Substitutions in a minibinder against a viral zinc ribbon domain-containing protein

A glutamine in a loop of the target sits at the heart of this site, where the first and third helices of the binder both reach it. Around it, the loop offers leucine, methionine and phenylalanine side chains, along with backbone groups open to hydrogen bonding. The target is a viral zinc ribbon domain-containing protein, and the binder is a 94-residue minibinder with four helices.

Target sequence: MKDIKETIKMDTHWANQYYKNRKNELDNYENDPYKEGRVRSQECKTCFYLRNGLAMQAFTEYECKHCKKGCMHHNSRTPKYCPDCSTDLKACQKCGAEMD

Starting binder sequence: DRLRRKMALLRRQFRENSEVVQRMPAFYSPELARLLRRVLRALEFFSERQERRALRVVRRVQRELRRAGGDDDEAVKERFMLRLLRRILRIARQ

Predicted structure:
């Protein structure tokens, strides 16, 4: 059983890691070091670098907001557009913002 | 057919998580990155029996995560992802 001092030490560690991760995300947003992969995936910088995180597998159906066709996504964070419409509109597949 | 589609989606999710971890090297444990790579390689050689077992494990761990209330907590999700990956690697040894 951990005492209160060890608990606070562990929580402080995680707070610091969160801060460091946020700096890393902002640096990546500014420098766009993974641009080729990001553009291939049709995601804007905000979604790709700042709205990121682990996801568990979930087979999720969604409707493209432009063409209205039914689509399948590999997790519950369903995109706004299907890949084809995202490309045609030059819009982020996930949030619909203009591709940058 | 249906099995192939589900396995393709599963592999897609694991690759996506591997890329997320690569972009956040200070946040997630090195073990998570190693296990993701090992699982992706192992899945290339899974039989259909192993694939069906893997999908059952995925569903079970997902339910466990949901019951723990950790869907929005990155540290909790990492813990459950490690659990998932270790269980899938156990299937690879069978």
């Amino acid at each position: 059983m951990k005492d209160i001092k060890e608990t606070i030490k562990m929580d402080t560690h995680w707070a610091n890691q969160y801060y460091k991760n946020r700096k890393n995300e902002l640096d990546n947003y500014e420098n766009d070091p993974y641009k080729e992969g990001r553009v291939r995936s049709q995601e804007c910088k905000t979604c790709f670098y700042l709205r990121n995180g682990l996801a568990m597998q979930a087979f999720t159906e969604y409707e493209c907001k432009h063409c209205k066709k039914g689509c399948m996504h590999h997790n519950s964070r369903t995109p706004k557009y299907c890949p084809d419409c995202s490309t045609d509109l030059k819009a982020c597949q996930k949030c619909g913002a203009e591709m940058d | 057919d249906r099995l192939r589609r589900k396995m393709a989606l599963l592999r897609r999710q694991f690759r996506e998580n591997s890329e997320v971890v690569q972009r956040m090297p200070a946040f997630y444990s090195p073990e998570l990155a190693r296990l993701l790579r090992r699982v992706l390689r192992a899945l290339e050689f899974f039989s259909e029996r192993q694939e069906r077992r893997a999908l059952r494990v995925v569903r079970r761990v997902q339910r466990e995560l949901r019951r723990a209330g950790g869907d929005d907590d990155e540290a909790v999700k990492e813990r459950f992802m490690l659990r998932l990956l270790r269980r899938i690697l156990r299937i690879a040894r069978q």

All structures and binding effects here come from computation, not from measurement. Each design is made from, and compared with, the best one so far, called the template. Substituted positions always belong to the binder.

Design 1. The substitutions are R to G at position 12, N to F at 17, Y to N at 28 and K to M at 77. In the template, R12 rests on target H74, N17 and Y28 touch target L54, and N17 and K77 hydrogen-bond to the target backbone at A55 and L54, respectively. Predicted affinity is far lower, and no reliable pose emerges. Losing the backbone bonds may matter, but no single substitution can be blamed.

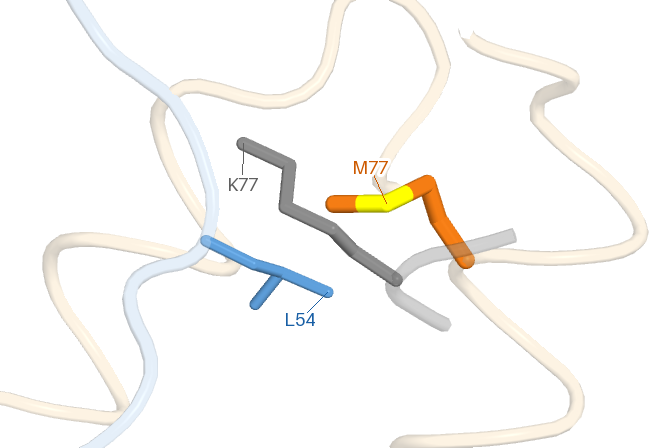
K to M at position 77, overlaid on the template's pose near target L54, with the old side chain gray, the new one orange and the target blue. These views use one predicted model apiece and draw its polar contacts as dashes; the text follows the consensus of the predictions, so the two can differ.

Design 2. M becomes Q at position 81, in helix 4, where the methionine lies against target M56. This is predicted to boost binding. The glutamine hydrogen-bonds to target Q57, which also gains a contact with binder F14 but loses its backbone bond to binder Q62. Pairing two amides probably suits this spot better than hydrophobic contact alone. Q81 enters the template.

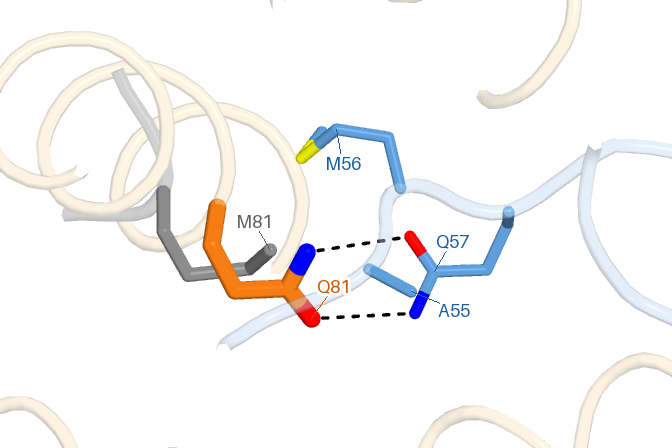
M to Q at position 81, with target A55, M56 and Q57.

Design 3. Q becomes N at position 13, in helix 1. The glutamine fits among target A55, Q57, H74 and N75, hydrogen-bonding to N75 and the A55 backbone. The substitution is predicted to be harmful. Asparagine keeps the A55 bond and adds one to Q57 but loses N75, so it seems too short to bridge the two target loops.

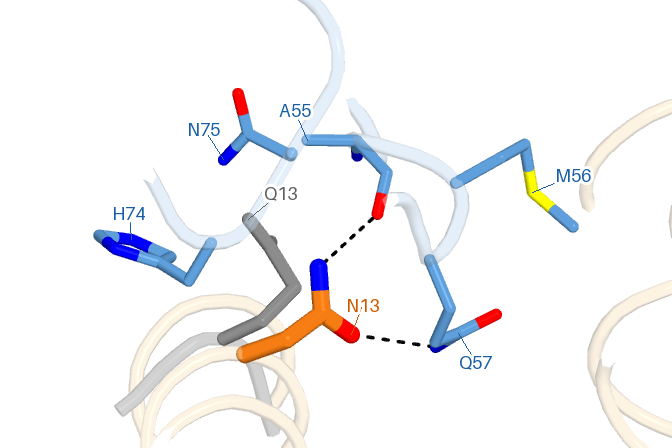
Q to N at position 13, with target A55, Q57, H74 and N75.

Design 4. E becomes D at position 16, in helix 1, where the glutamate touches and hydrogen-bonds to target H74. Predicted affinity is much lower, and the binder cannot be placed with confidence. The charge is unchanged, which points to the shorter reach of aspartate as the cause.

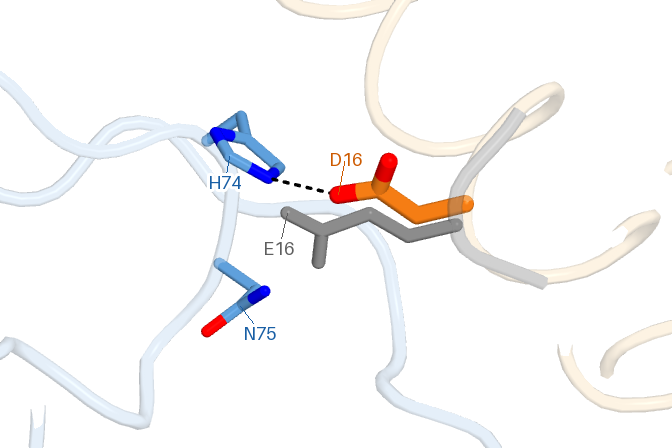
E to D at position 16, beside target H74 and N75.

Design 5. F becomes E at position 27, in the loop after helix 1, where the ring leans on target Y18 and N21. The substitution is predicted to be harmless but brings no gain, so the template keeps F27. Glutamate retains only the N21 contact, suggesting that an aromatic ring is dispensable here.

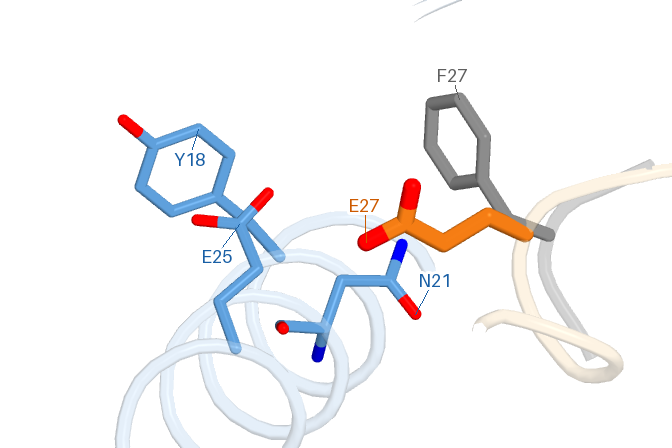
F to E at position 27, with target Y18, N21 and E25.

Design 6. Q becomes F at position 13, replacing the amide that links target N75 to the A55 backbone. This is predicted to diminish binding sharply. The ring touches target A55 through A58 as well as N75, but it can form neither hydrogen bond. Broader packing apparently cannot compensate for leaving those polar groups without a partner.

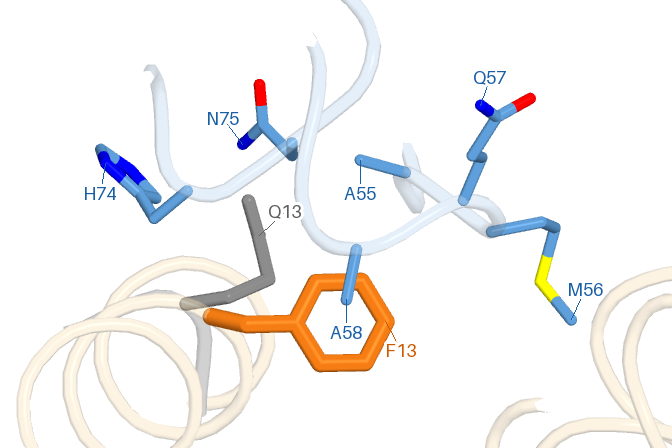
Q to F at position 13, with target A55 through A58, H74 and N75.

Design 7. R to G at position 12 comes with Q to L at 81. R12 lies against target H74, and Q81 hydrogen-bonds to target Q57. The pair is predicted to be very harmful. Glycine hardly reaches H74, while leucine trades the bond for packing against target L54 and M56. Glycine may also loosen helix 1, though the two substitutions cannot be judged separately.

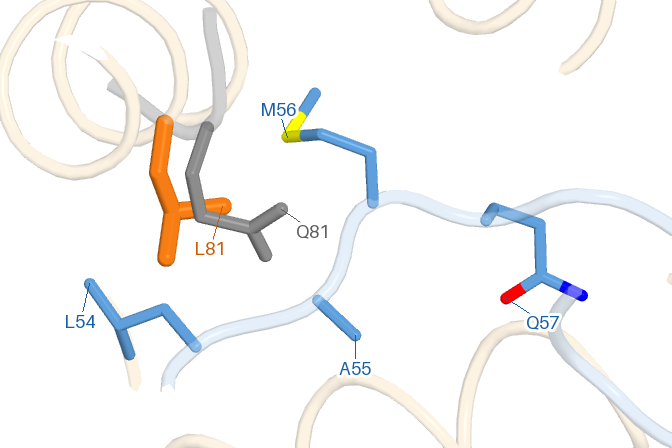
Q to L at position 81, with target L54, M56 and Q57.

Design 8. R becomes K at position 23, at the end of helix 1. The arginine lies on target Y34 and F48 and hydrogen-bonds to target N52, while its backbone bonds to target N24. Predicted affinity falls steeply, with no dependable pose. Positive charge alone seems insufficient, perhaps because the flat guanidinium group suits aromatic neighbours better than the amine of lysine does.

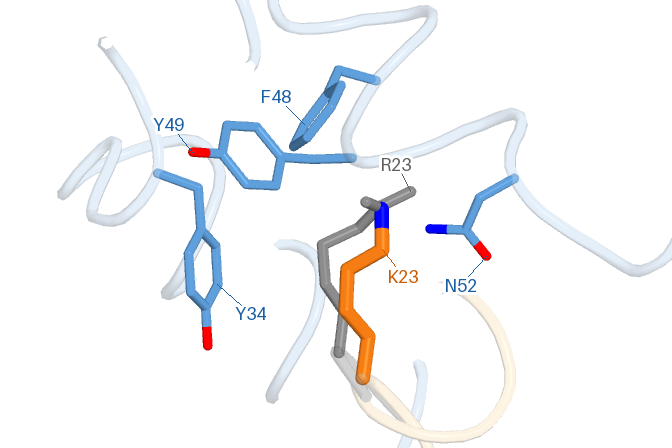
R to K at position 23, with target Y34, F48, Y49 and N52.

Design 9. N becomes M at position 17, in helix 1, where the asparagine touches target L54 and bonds to the A55 backbone. The substitution is predicted to diminish binding greatly, and the pose is uncertain. Methionine is longer and has no amide, so it probably leaves that backbone unpaired and may crowd the loop.

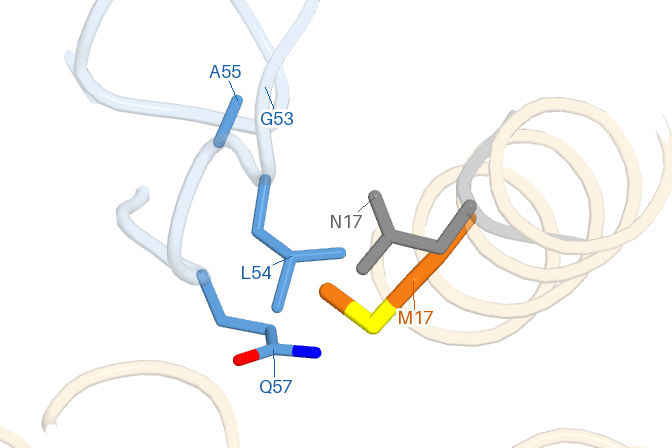
N to M at position 17, with target G53, L54, A55 and Q57.

Design 10. E to K at position 16 is paired with N to E at 17. The old residues hydrogen-bond to target H74 and the target A55 backbone, respectively. Predicted affinity is far lower, and there is no trustworthy pose to inspect. Plausibly, lysine cannot take over as a hydrogen-bond acceptor, or glutamate as a donor, and either could account for the loss.

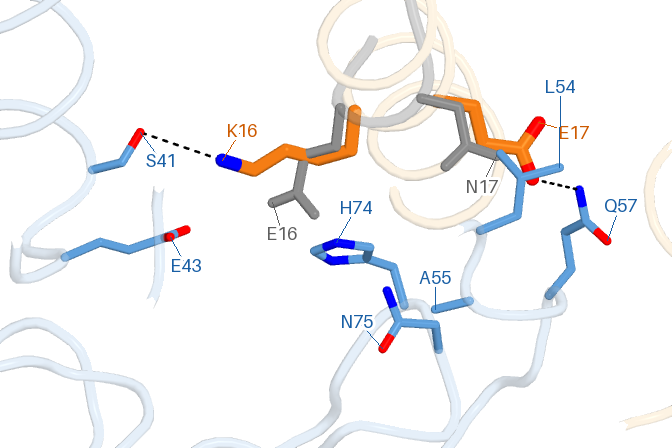
E to K at position 16 and N to E at 17, with target L54, A55, H74 and N75.

Design 11. The substitutions are Q to G at position 13, R to G at 23, Y to E at 28 and E to Q at 74. Q13 bridges target A55 and N75, R23 meets target Y34 and F48, Y28 touches target L54, and E74 bonds to its backbone. Together they are predicted to be severely harmful. No pose is reliable, but removing two well-connected side chains from helix 1 is a likely contributor.

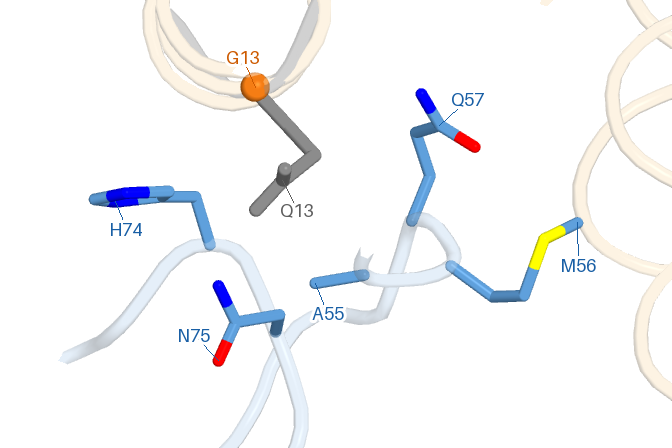
Q to G at position 13, overlaid on the template's pose near target A55, Q57, H74 and N75.

Design 12. K becomes Y at position 77, in helix 4. The lysine touches target L54 and M56 and bonds to the L54 backbone, though it sits near the like charge of target R77. Predicted affinity is lower. Tyrosine keeps only the packing against L54, which suggests that the lysine's contacts outweigh any repulsion.

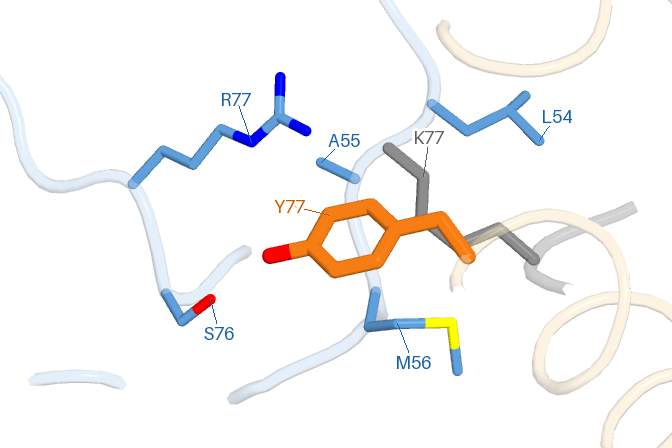
K to Y at position 77, with target L54, M56 and R77.

Design 13. F becomes L at position 27, replacing the ring that touches target Y18 and N21. The substitution is predicted to be helpful, and L27 joins the template. Leucine keeps both contacts, binder A26 settles against target K20 and N21, and binder Y28 bonds to the target L54 backbone. A smaller side chain may let this loop seat more closely, even though binder Q13 and R23 lose their bonds to target A55 and N52.

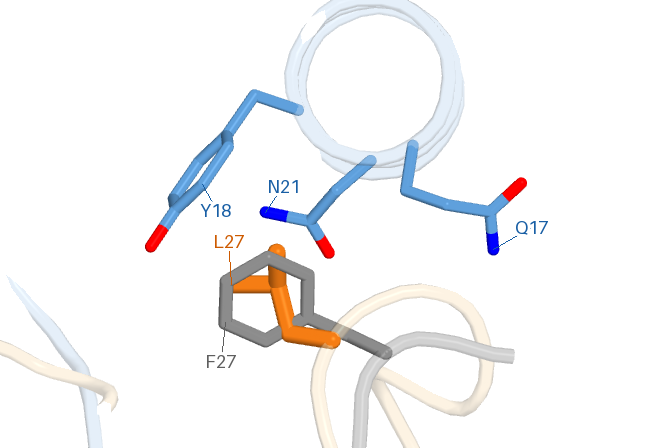
F to L at position 27, with target Q17, Y18 and N21.

Design 14. Q to M at position 13 comes with L to R at 27. Q13 hydrogen-bonds to target N75, and L27 touches target Y18 and N21. This combination is predicted to diminish binding markedly. Methionine packs between the target loops but loses N75, while arginine forms a salt bridge with target E25 and approaches the positive target R22. The missing bond, the repulsion or both may be responsible.

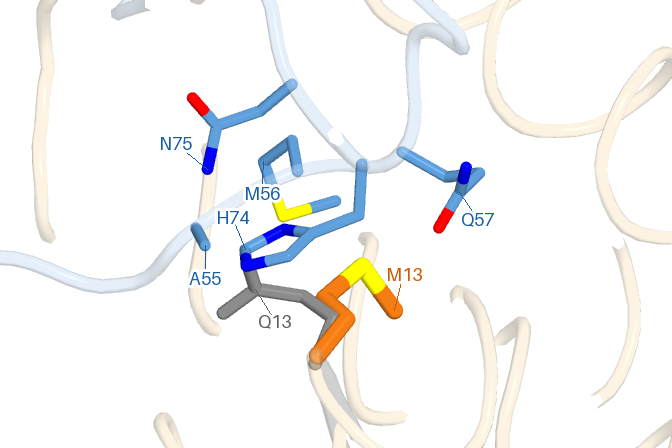
Q to M at position 13, with target A55, M56, Q57, H74 and N75.

Design 15. The substitutions are K to N at position 6, R to A at 12, M to N at 24 and L to Y at 65. K6 touches target F59, R12 target H74, and L65, in helix 3, target M56. The loop residue M24 lies among target N21, E25, N52 and G53. Predicted affinity is higher, and all four carry forward. N6, A12 and Y65 keep their predecessors' partners, binder N24 hydrogen-bonds to target N52, and binder Q13 and E16 gain bonds to target A55 and N75. These polar contacts may explain the gain, but the credit belongs to the set.

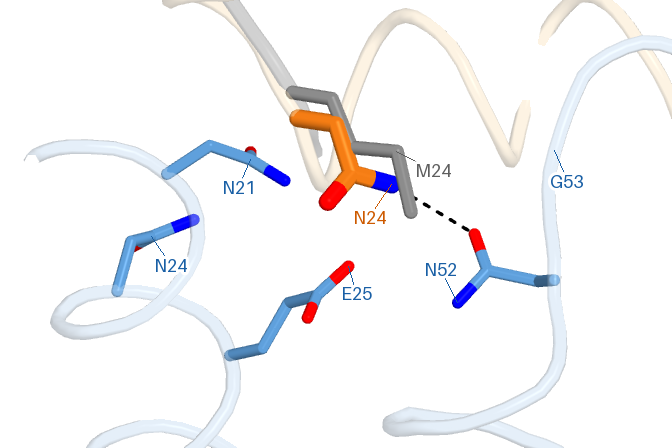
M to N at position 24, with target N21, E25, N52 and G53.

Design 16. N becomes E at position 24, where the asparagine touches target N21 and bonds to target N52. This is predicted to be very harmful. Glutamate loses the bond and lies against target E25, while binder A26 and L27 shed contacts with the target helix. Repulsion between the two acids probably pushes the binder loop away.

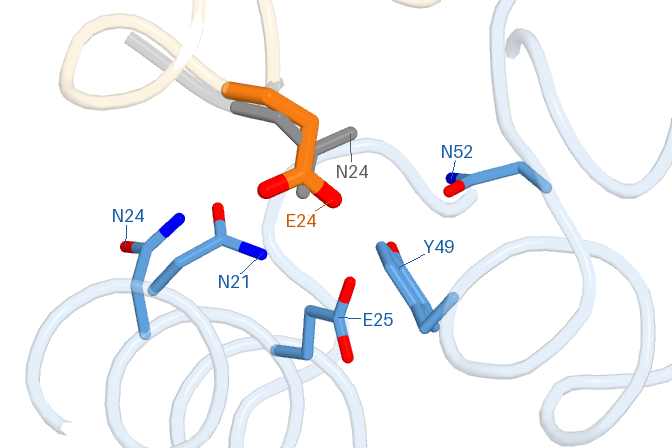
N to E at position 24, with target N21, E25 and N52.

Design 17. The substitutions are L to S at position 10, V to M at 20, Q to L at 22 and Y to W at 65. L10 only grazes target Q57 and F59, while V20, Q22 and Y65 touch target G53, Y34 and M56, respectively. Predicted affinity is much lower, and the pose is unresolved. Methionine might crowd G53, but there are no new contacts to identify a cause.

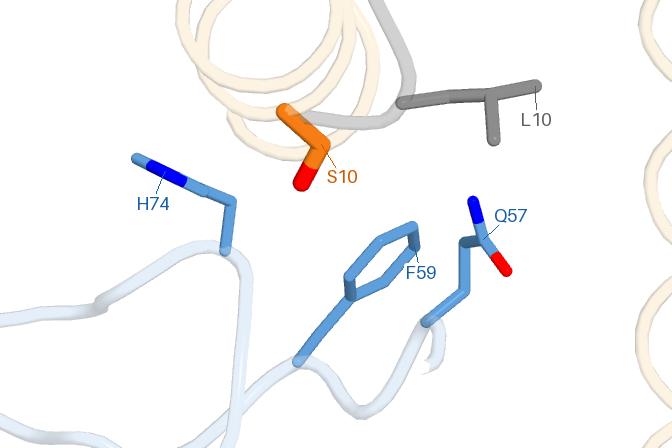
L to S at position 10, overlaid on the template's pose near target Q57, F59 and H74.

Design 18. Q to N at position 62 comes with R to A at 66, both in helix 3. Q62 only brushes target Q57 and A58, and R66 has no lasting target contact. The pair is predicted to boost binding and is kept. N62 hydrogen-bonds to the Q57 backbone, binder L10 settles onto target Q57 and F59, and A66 finds no steady partner. The shorter amide may fit the backbone better, although an indirect effect of alanine, which favors helices, remains possible.

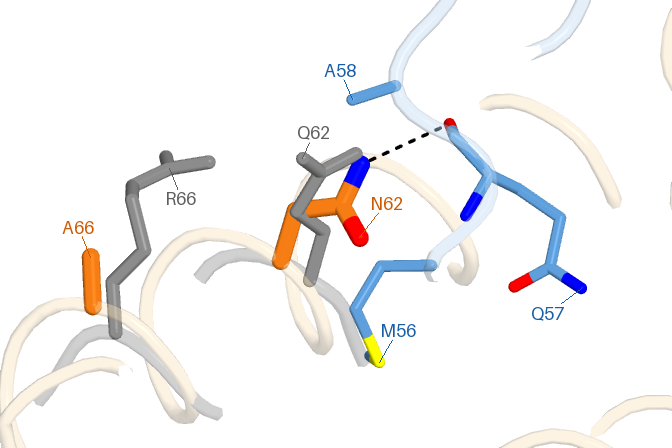
Q to N at position 62 and R to A at 66, with target M56, Q57 and A58.

Design 18 is the best overall, with a predicted affinity far higher than that of the starting binder. It carries K to N at position 6, R to A at 12, M to N at 24, F to L at 27, Q to N at 62, L to Y at 65, R to A at 66 and M to Q at 81.

Final binder sequence: DRLRRNMALLRAQFRENSEVVQRNPALYSPELARLLRRVLRALEFFSERQERRALRVVRRVNREYARAGGDDDEAVKERFQLRLLRRILRIARQ

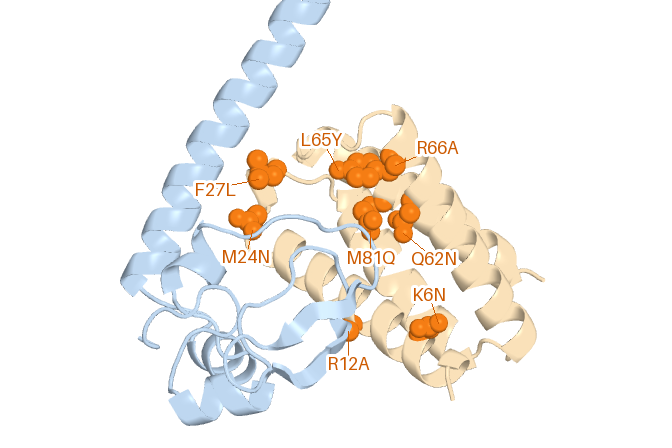
The whole final complex, with the target pale blue, the binder pale orange and the side chains that differ from the start as orange spheres.

Against this target, the predictions favor polar side chains of well-matched length, surrounded by hydrophobic packing. Helix 1 carries the core: Q13 between the target loops, E16 at target H74 and N75, N17 at the target A55 backbone, and R23 against target Y34, F48 and Y49. From helix 4, K77 and Q81 are favored as hydrogen-bond partners for the target L54 backbone and Q57. Asparagines at 24 and 62 add bonds to target N52 and Q57, though neither is introduced alone. Leucine is preferred to phenylalanine at 27, and binder L9, L10, Y28 and Y65 help cover target F59, L54 and M56.

The predictions disfavor hydrophobic replacements for the amides at 13 and 17, tyrosine at 77, and an acid at 24 beside target E25. Even conservative substitutions in the core, such as asparagine at 13, aspartate at 16 or lysine at 23, are predicted to diminish binding, so reach and shape appear to matter alongside charge.